Q: The target is NTF2-related export protein from Endopterygota: MSDVAVKNVDSACETAEEFTRVFYKQVDNSRHLTSKLYLDTGLLVWNGNGISGNDKIQKFLMDLPASNHTLKSLDAQPISDVLVANKLTYLIQACGDVTYQNEETKKPFQQTFLIVAVDGKWKIASDCFRLQVPYGN

The starting minibinder is: RVFRSLDDKPDEKFLSPFVTYERDEDSPPDDPKVRVIIRNSKGEIVAEIIVPEDSLVNFLVFGDITFVLVLSRRGLVVYTIRLN

The two are predicted to dock like this:
């Protein structure tokens, strides 16, 4: 499955569960499909590295080490349509752990998505991924 | 504890905010709060947000809007700000 369809009766929570399941499955197992999840104008900020454009984002993700993401929490809410040109829009906050190249060391991460409904599909308009460290220590 | 990402440094290319954190001295001991101070690339304060001490705080840029996501035991609260 290379995309997530908009359903007639969606909630932000249900959409976030399905979208992140597809997203992390693709990032972990099928990175060649990830461009379809982003708008042409999509933005990814990955640990401070900004990449714009769905094809460039896919290329960037394909160059990263192999990963395994495990979600620990997921929150979502609708965003006022006045801010996003009257498109159905959800903000998603995902938190969890990631491991790289089959290493056992888990790294906590936070990832935020702004997804918009376009042509019957959910697409990422903006994406921010960050490995987490405690502040002040 | 308030957590921040590894890329808290300002970045004009991506319009990332400067963010600093101060303990809110007026908060009660059983509900401690932190003041999140958000500055633009010119160093001007554009927002100050009081959040629970154990919140996760993240930022998401979209055009001229920056979303501030505050996740605590009470749920996710989202603020919108403009950095310019």
């Amino acid at each position: 499955m290379s995309d997530v369809a908009v359903k007639n009766v969606d909630s932000a929570c249900e959409t976030a569960e399905e979208f992140t399941r597809v997203f992390y499955k693709q990032v972990d197992n099928s990175r060649h499909l990830t461009s379809k999840l982003y708008l042409d104008t999509g933005l990814l900020v990955w640990n401070g590295n900004g990449i714009s454009g769905n094809d460039k984002i896919q290329k960037f993700l394909m160059d990263l080490p192999a990963s395994n993401h495990t979600l620990k929490s997921l929150d979502a809410q609708p965003i006022s349509d006045v801010l996003v040109a009257n498109k159905l829009t959800y903000l998603i906050q995902a938190c969890g752990d990631v491991t790289y190249q089959n290493e056992e060391t888990k790294k906590p991460f936070q990832q935020t998505f702004l997804i918009v409904a376009v042509d019957g599909k959910w697409k990422i308009a903006s994406d921010c991924f960050r490995l987490q460290v405690p502040y002040g220590n | 504890r308030v957590f921040r990402s590894l890329d808290d440094k300002p970045d004009e290319k991506f319009l990332s905010p400067f963010v600093t954190y101060e303990r809110d001295e007026d908060s009660p001991p059983d509900d401690p709060k932190v003041r999140v101070i958000i500055r633009n690339s010119k160093g001007e304060i554009v927002a100050e947000i009081i959040v629970p001490e154990d919140s996760l705080v993240n930022f998401l840029v979209f055009g001229d809007i920056t979303f501030v996501l505050v996740l605590s035991r009470r749920g996710l609260v989202v603020y919108t700000i403009r950095l310019n």

A: The structures and outcomes here are all computed, with no affinity measurements behind them.

Q: What does R4K/L6F do?

A: Predicted affinity is about the same, so the parent stays. Both edits lie in a binder loop. Phe6 rests against the target's Leu131 and Val133 as leucine does, and Lys4, like arginine, only grazes the target.

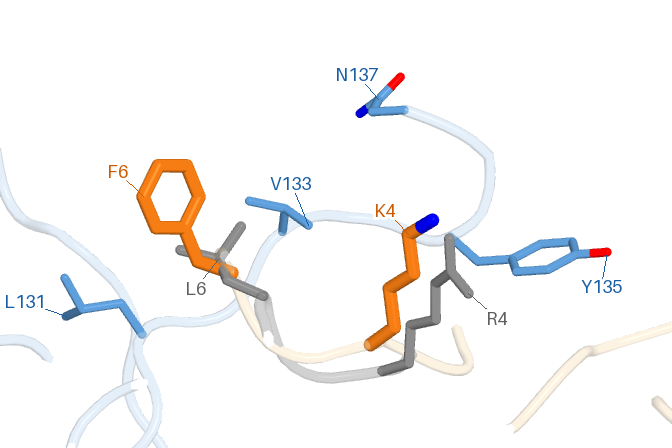
R4K and L6F near the target's Leu131, Val133 and Tyr135, with old side chains gray, new ones orange and target residues blue. Each close-up shows one of several predicted models, with close polar atoms joined by dashes; the text counts only contacts that most of the models share.

Q: And L56Q/F62H, in strand 4?

A: This mutant is predicted to strengthen binding and becomes the parent. His62 keeps phenylalanine's contact with the target's Leu114, gives up Val84 and Ala125, and hydrogen-bonds to Ser126. Gln56 sits more loosely against target Gln110, while binder Asn58 switches a hydrogen bond from Thr112 to Gln110. Histidine's polar ring may help, but the edits are not separated.

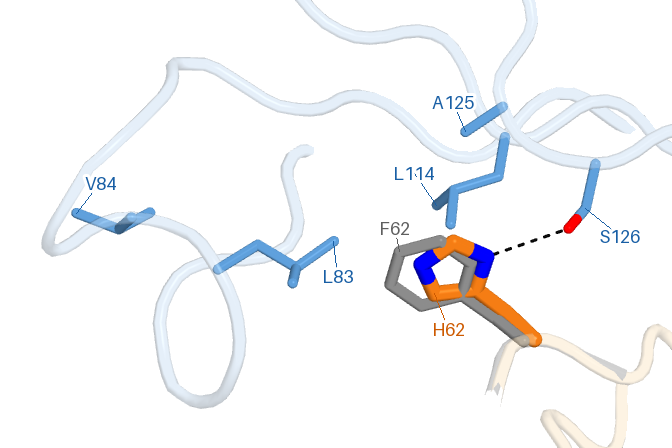
F62H with the target's Val84, Leu114, Ala125 and Ser126.

Q: What about I49V/F59L/L76Y?

A: Predicted affinity holds level, and the parent is kept. In strand 6, Tyr76 hydrogen-bonds to the target's Asp75 and Gln77 and reaches Gln93, whereas leucine lies against Asp75 with a backbone bond to Gln77. The binder shifts, however, and its His62 loses the bond to target Ser126, perhaps offsetting the gain. Positions 49 and 59 make little or no contact.

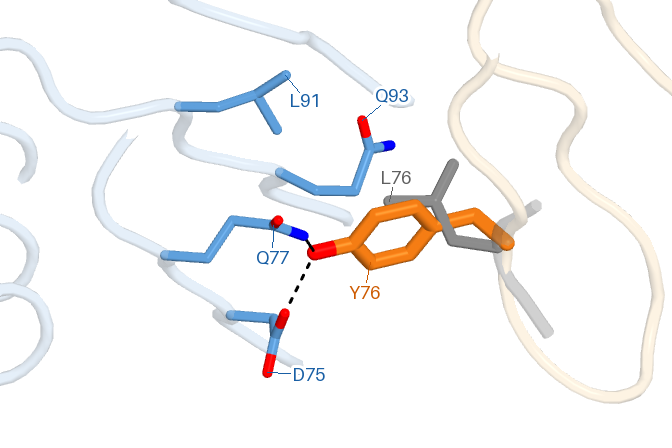
L76Y by the target's Asp75, Gln77 and Gln93, with the old binder overlaid on the new pose.

Q: How does D7F/F67L fare?

A: Predicted affinity falls sharply, and no reliable pose emerges. The parent's Phe67, in strand 5, covers the target's hydrophobic Ile79, Leu91 and Leu114, which a smaller leucine may fill poorly. Asp7, in a loop, has no stable contact, but replacing it could also do harm.

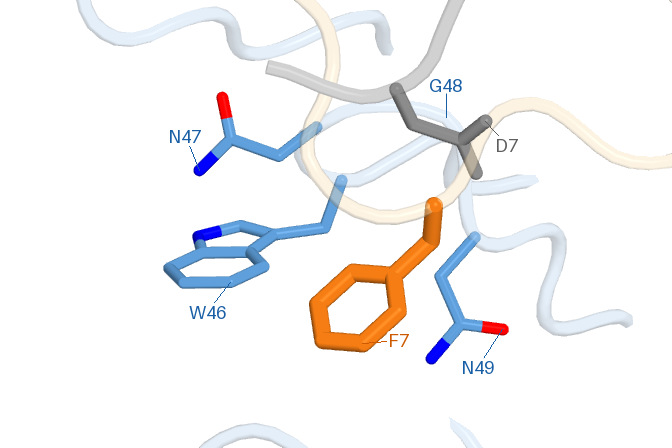
D7F near the target's Trp46, Asn47, Gly48 and Asn49.

Q: What happens with L60W/L76H?

A: It scores far below the parent, with no dependable pose. The parent's Leu60, in strand 4, nestles among the target's Thr112, Leu114, Ser126, Asp127 and Cys128. Tryptophan may be too bulky there, though His76 could share the blame.

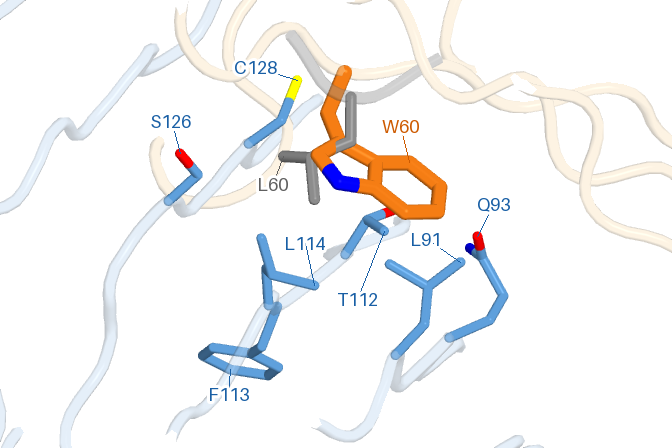
L60W overlaid on the earlier design's pose, near the target's Thr112, Leu114 and Ser126.

Q: And S27A/L76Y?

A: Predicted affinity is lower, so neither edit is kept. Tyr76 again bonds to the target's Asp75 and Gln77, but the binder shifts and loses hydrogen bonds to Gln110 and Ser126. Loop position 27 has no lasting contact either way. Tyrosine's bonds evidently do not guarantee a gain.

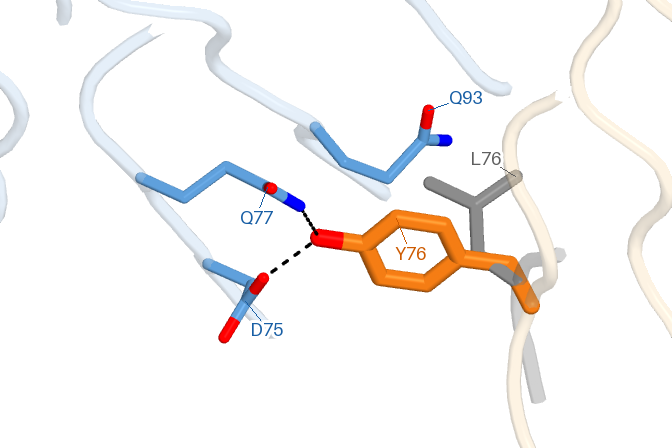
L76Y by the target's Asp75, Gln77 and Gln93, with the old binder superposed on the new pose.

Q: What does L60F/L76H give?

A: It is far less likely to bind, by the model, and its placement is uncertain. A second aromatic replacement for the binder's Leu60 fits the idea of limited room, but His76 is present both times and remains a suspect.

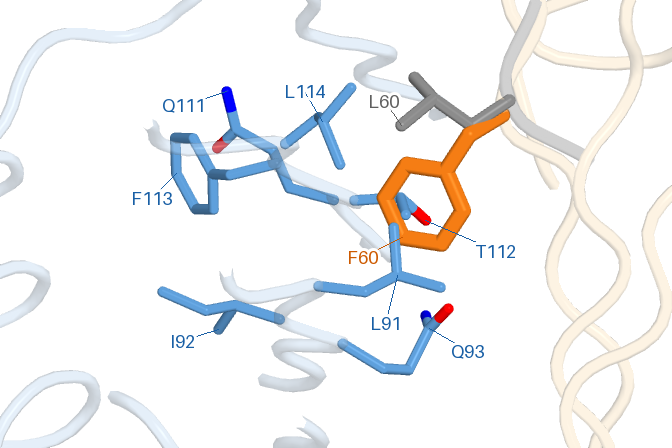
L60F overlaid on the earlier design's pose, near the target's Leu91, Thr112 and Leu114.

Q: How about I65M/L71M, in strand 5?

A: The pair is predicted to weaken binding and is dropped. Met65 newly reaches the target's Leu83, and Met71 adds Gln93 to leucine's contact with Asp75. These contacts do not explain the decline, though methionine's flexibility may carry a cost.

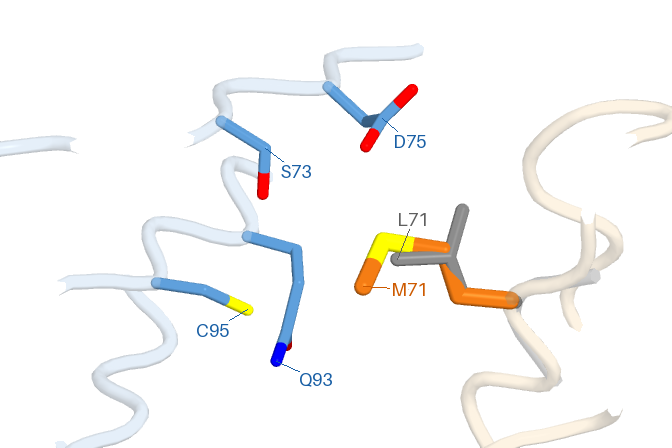
L71M with the target's Asp75 and Gln93.

Q: And R1K/L60Q?

A: Predicted affinity drops steeply, leaving no trustworthy pose. The binder's terminal Arg1 only brushes target Tyr135, and lysine keeps its charge, so suspicion falls on Gln60. Burying a polar amide in leucine's place beside target Leu114 is probably costly.

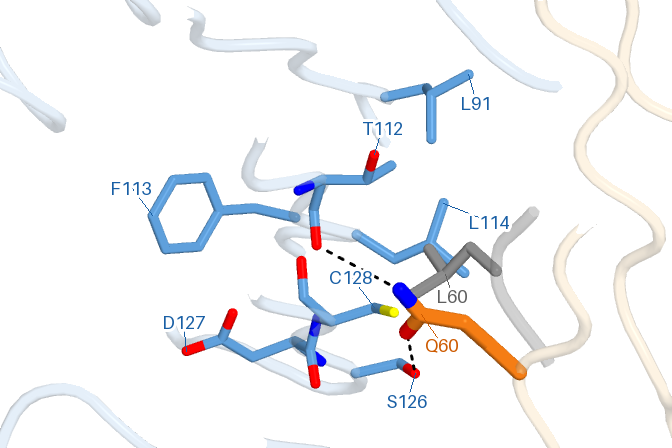
L60Q among the target's Thr112, Leu114, Ser126 and Cys128.

Q: What does S5E/L69I change?

A: It scores about even with the parent, which stays. In strand 5, Ile69 meets the target's Leu91, Gln93 and Thr112 just as leucine does. Glu5, in a loop, loses serine's faint contact with target Arg130 and forms no salt bridge despite its opposite charge.

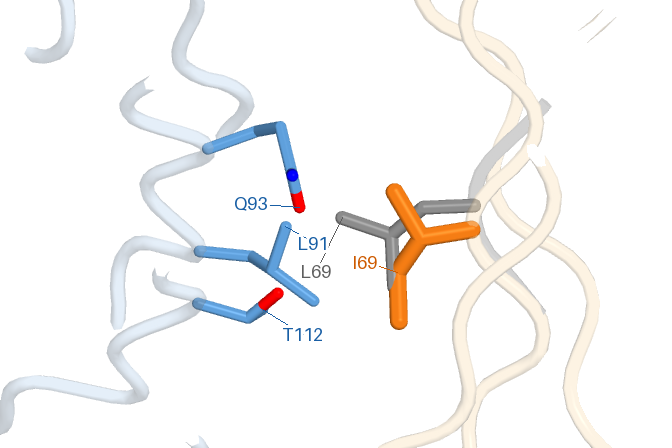
L69I with the target's Leu91, Gln93 and Thr112.

Q: What about F3W/F59L/L76Y?

A: Predicted affinity rises, making this the parent. The larger Trp3 reaches from its loop to the target's Val133, where phenylalanine has no steady contact. Tyr76 bonds to target Asp75, and Leu59 only skims Cys128. As the pose shifts, binder Val57 gains a backbone bond to Arg130, while His62 loses its bond to Ser126. Since I49V/F59L/L76Y scores level, Trp3 plausibly makes the difference, though position 49 also differs.

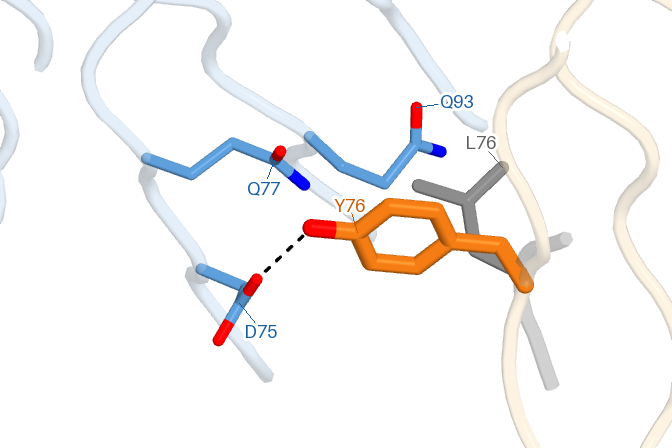
L76Y beside the target's Asp75, Gln77 and Gln93, with the old binder aligned to the new pose.

Q: And S16H/F18Y?

A: This mutant scores above the parent and replaces it. His16, in a loop, lays its ring against the target's Leu43, which the small serine does not engage, and binder Phe14 gains contact with Val45. Tyr18, in strand 1, stays clear of the target, so wider loop packing is the likelier cause.

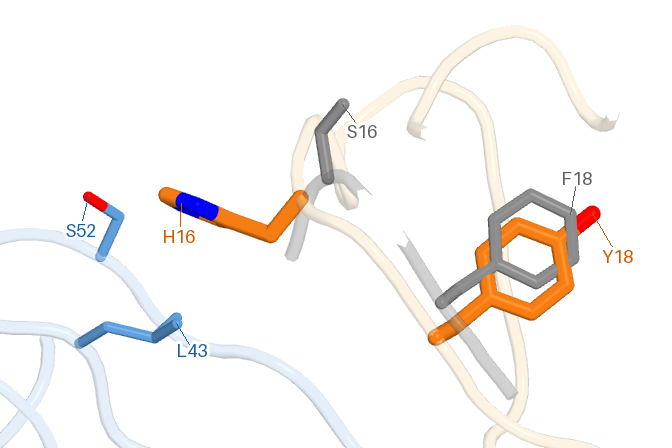
S16H and F18Y with the target's Leu43 and Ser52, the old binder overlaid on the new pose.

Q: How does V19A/G63N/R74K do?

A: Predicted affinity is lower, and the parent stands. Ala19, in strand 1, loses valine's light touch on target Arg130, while loop positions 63 and 74 remain out of contact. The effect looks indirect: the pose shifts, breaking binder Asp8's salt bridge with Arg130 and Lys9's backbone bond with target Gly48.

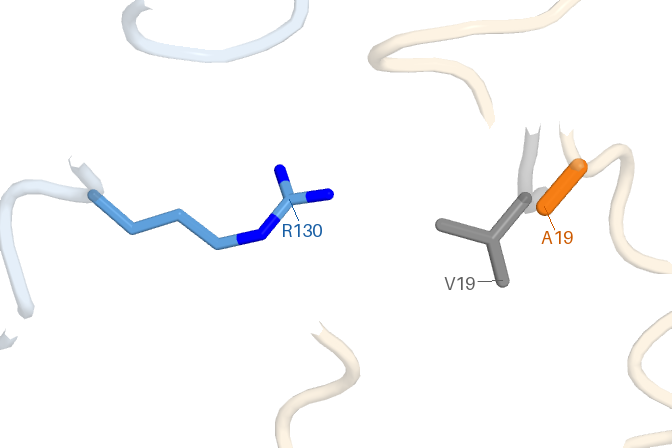
V19A and the target's Arg130.

Q: What comes of L15N/L69V?

A: It is more likely to bind, by the model, and becomes the parent. The shorter Val69 only grazes the target's Leu91, Gln93 and Thr112, where leucine presses on Gln93. Neither residue at loop position 15 holds a target contact, yet binder Lys9 gains a hydrogen bond to Asn49, and Phe14 reaches Ile51. Either edit might help that loop settle.

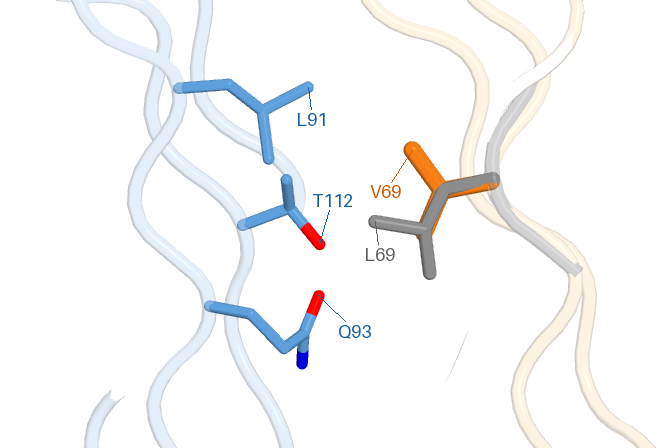
L69V with the target's Leu91, Gln93 and Thr112.

Q: And N15L/Y76L?

A: Predicted affinity falls a long way, so the parent is retained. Leu15 again makes no stable contact. Leu76 lies against the target's Asp75, Ala76, Gln77 and Gln93, with a backbone bond to Gln77, but cannot supply tyrosine's bond to Asp75. The binder moves, and its Asp8 and Lys9 lose their hold on target Gly48 and Asn49.

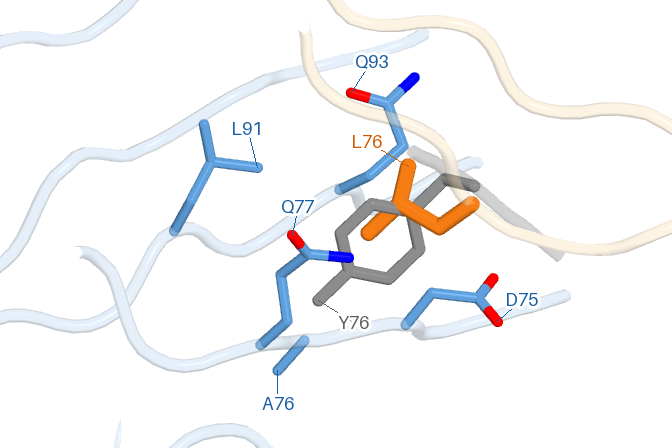
Y76L by the target's Asp75, Ala76, Gln77 and Gln93, with the old binder overlaid on the new pose.

Q: What about V61L/Y76L?

A: It scores below the parent and is set aside. In strand 4, Leu61 preserves valine's contact with target Leu43 and its backbone bond to Ser126. The pose again shifts, with the same losses at target Gly48 and Asn49. Both mutants carrying Y76L behave this way, suggesting that tyrosine helps position this parent.

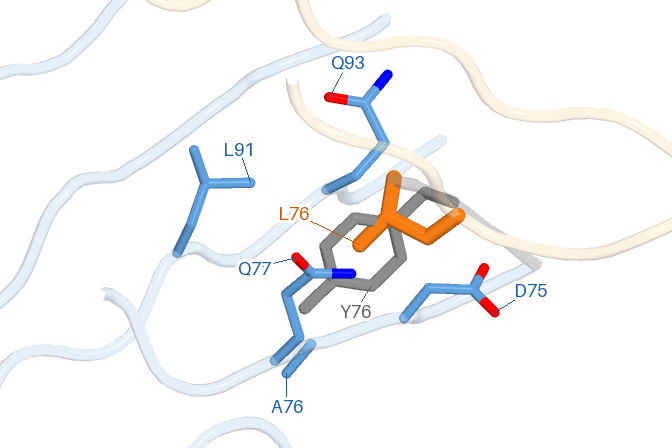
Y76L near the target's Asp75, Gln77 and Gln93, with the old binder superposed on the new pose.

Q: And L6K/Q56E/L59K?

A: These edits are predicted to weaken binding greatly and are not kept. The parent's Gln56 hydrogen-bonds to the target's Gln110 and the backbone of Leu131, whereas Glu56 keeps only a contact with Gln132, perhaps because glutamate cannot donate hydrogen bonds. Lys59 puts a charge near the target's nonpolar Leu43 and Val45, which may also hurt. Lys6 gains a backbone bond to Arg130, apparently too little to compensate.

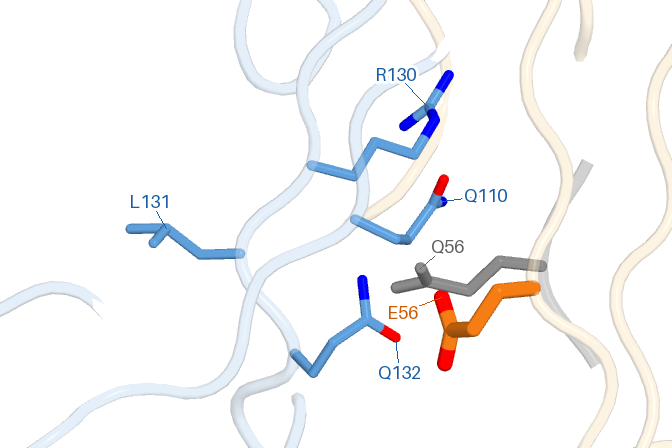
Q56E with the target's Gln110, Arg130, Leu131 and Gln132.

Q: Which design is best overall?

A: The L15N/L69V mutant, which also carries F3W, S16H, F18Y, L56Q, F59L, F62H and L76Y. Its predicted affinity is far higher than the starting design's, and its modelled interface is confident. Its sequence is: RVWRSLDDKPDEKFNHPYVTYERDEDSPPDDPKVRVIIRNSKGEIVAEIIVPEDSQVNLLVHGDITFVVVLSRRGYVVYTIRLN

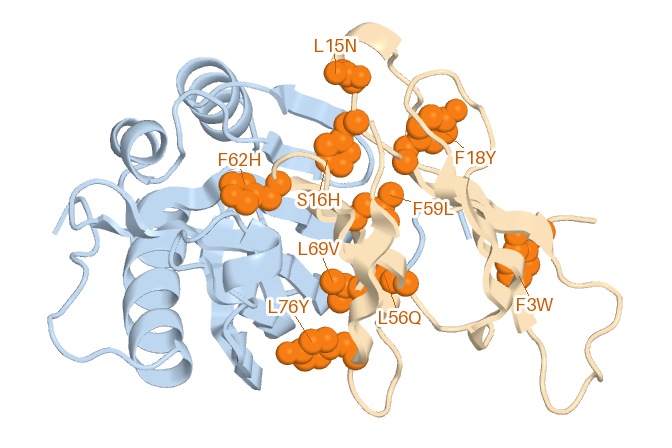
The final complex, with the target pale blue, the binder pale orange and side chains that differ from the start as orange spheres.

Q: What does this target want from a binder?

A: The predictions favor a central strand mixing polar and hydrophobic residues. Binder Gln56 and Asn58 offer neutral amides to the target's Gln110, Thr112 and Arg130 region, while Val57 and Val61 make backbone bonds to Arg130 and Ser126. Leucine suits position 60, against target Thr112 and Ser126.

Around that strand, they favor rings: binder His62 and Phe67 over target Leu114, Phe14 on Val45 and Ile51, His16 on Leu43, and, in the final design, Tyr76 bonding to Asp75 and Gln77. Binder Asp8 supplies a negative charge for target Arg130, and Lys9 holds Gly48 and Asn49. Position 69 tolerates leucine, isoleucine or valine.

Since edits come in groups, the warnings are inferences: avoid aromatic or polar residues at binder position 60, a smaller side chain at 67, charges at 56 and 59, and changes that pull Asp8 and Lys9 off the target.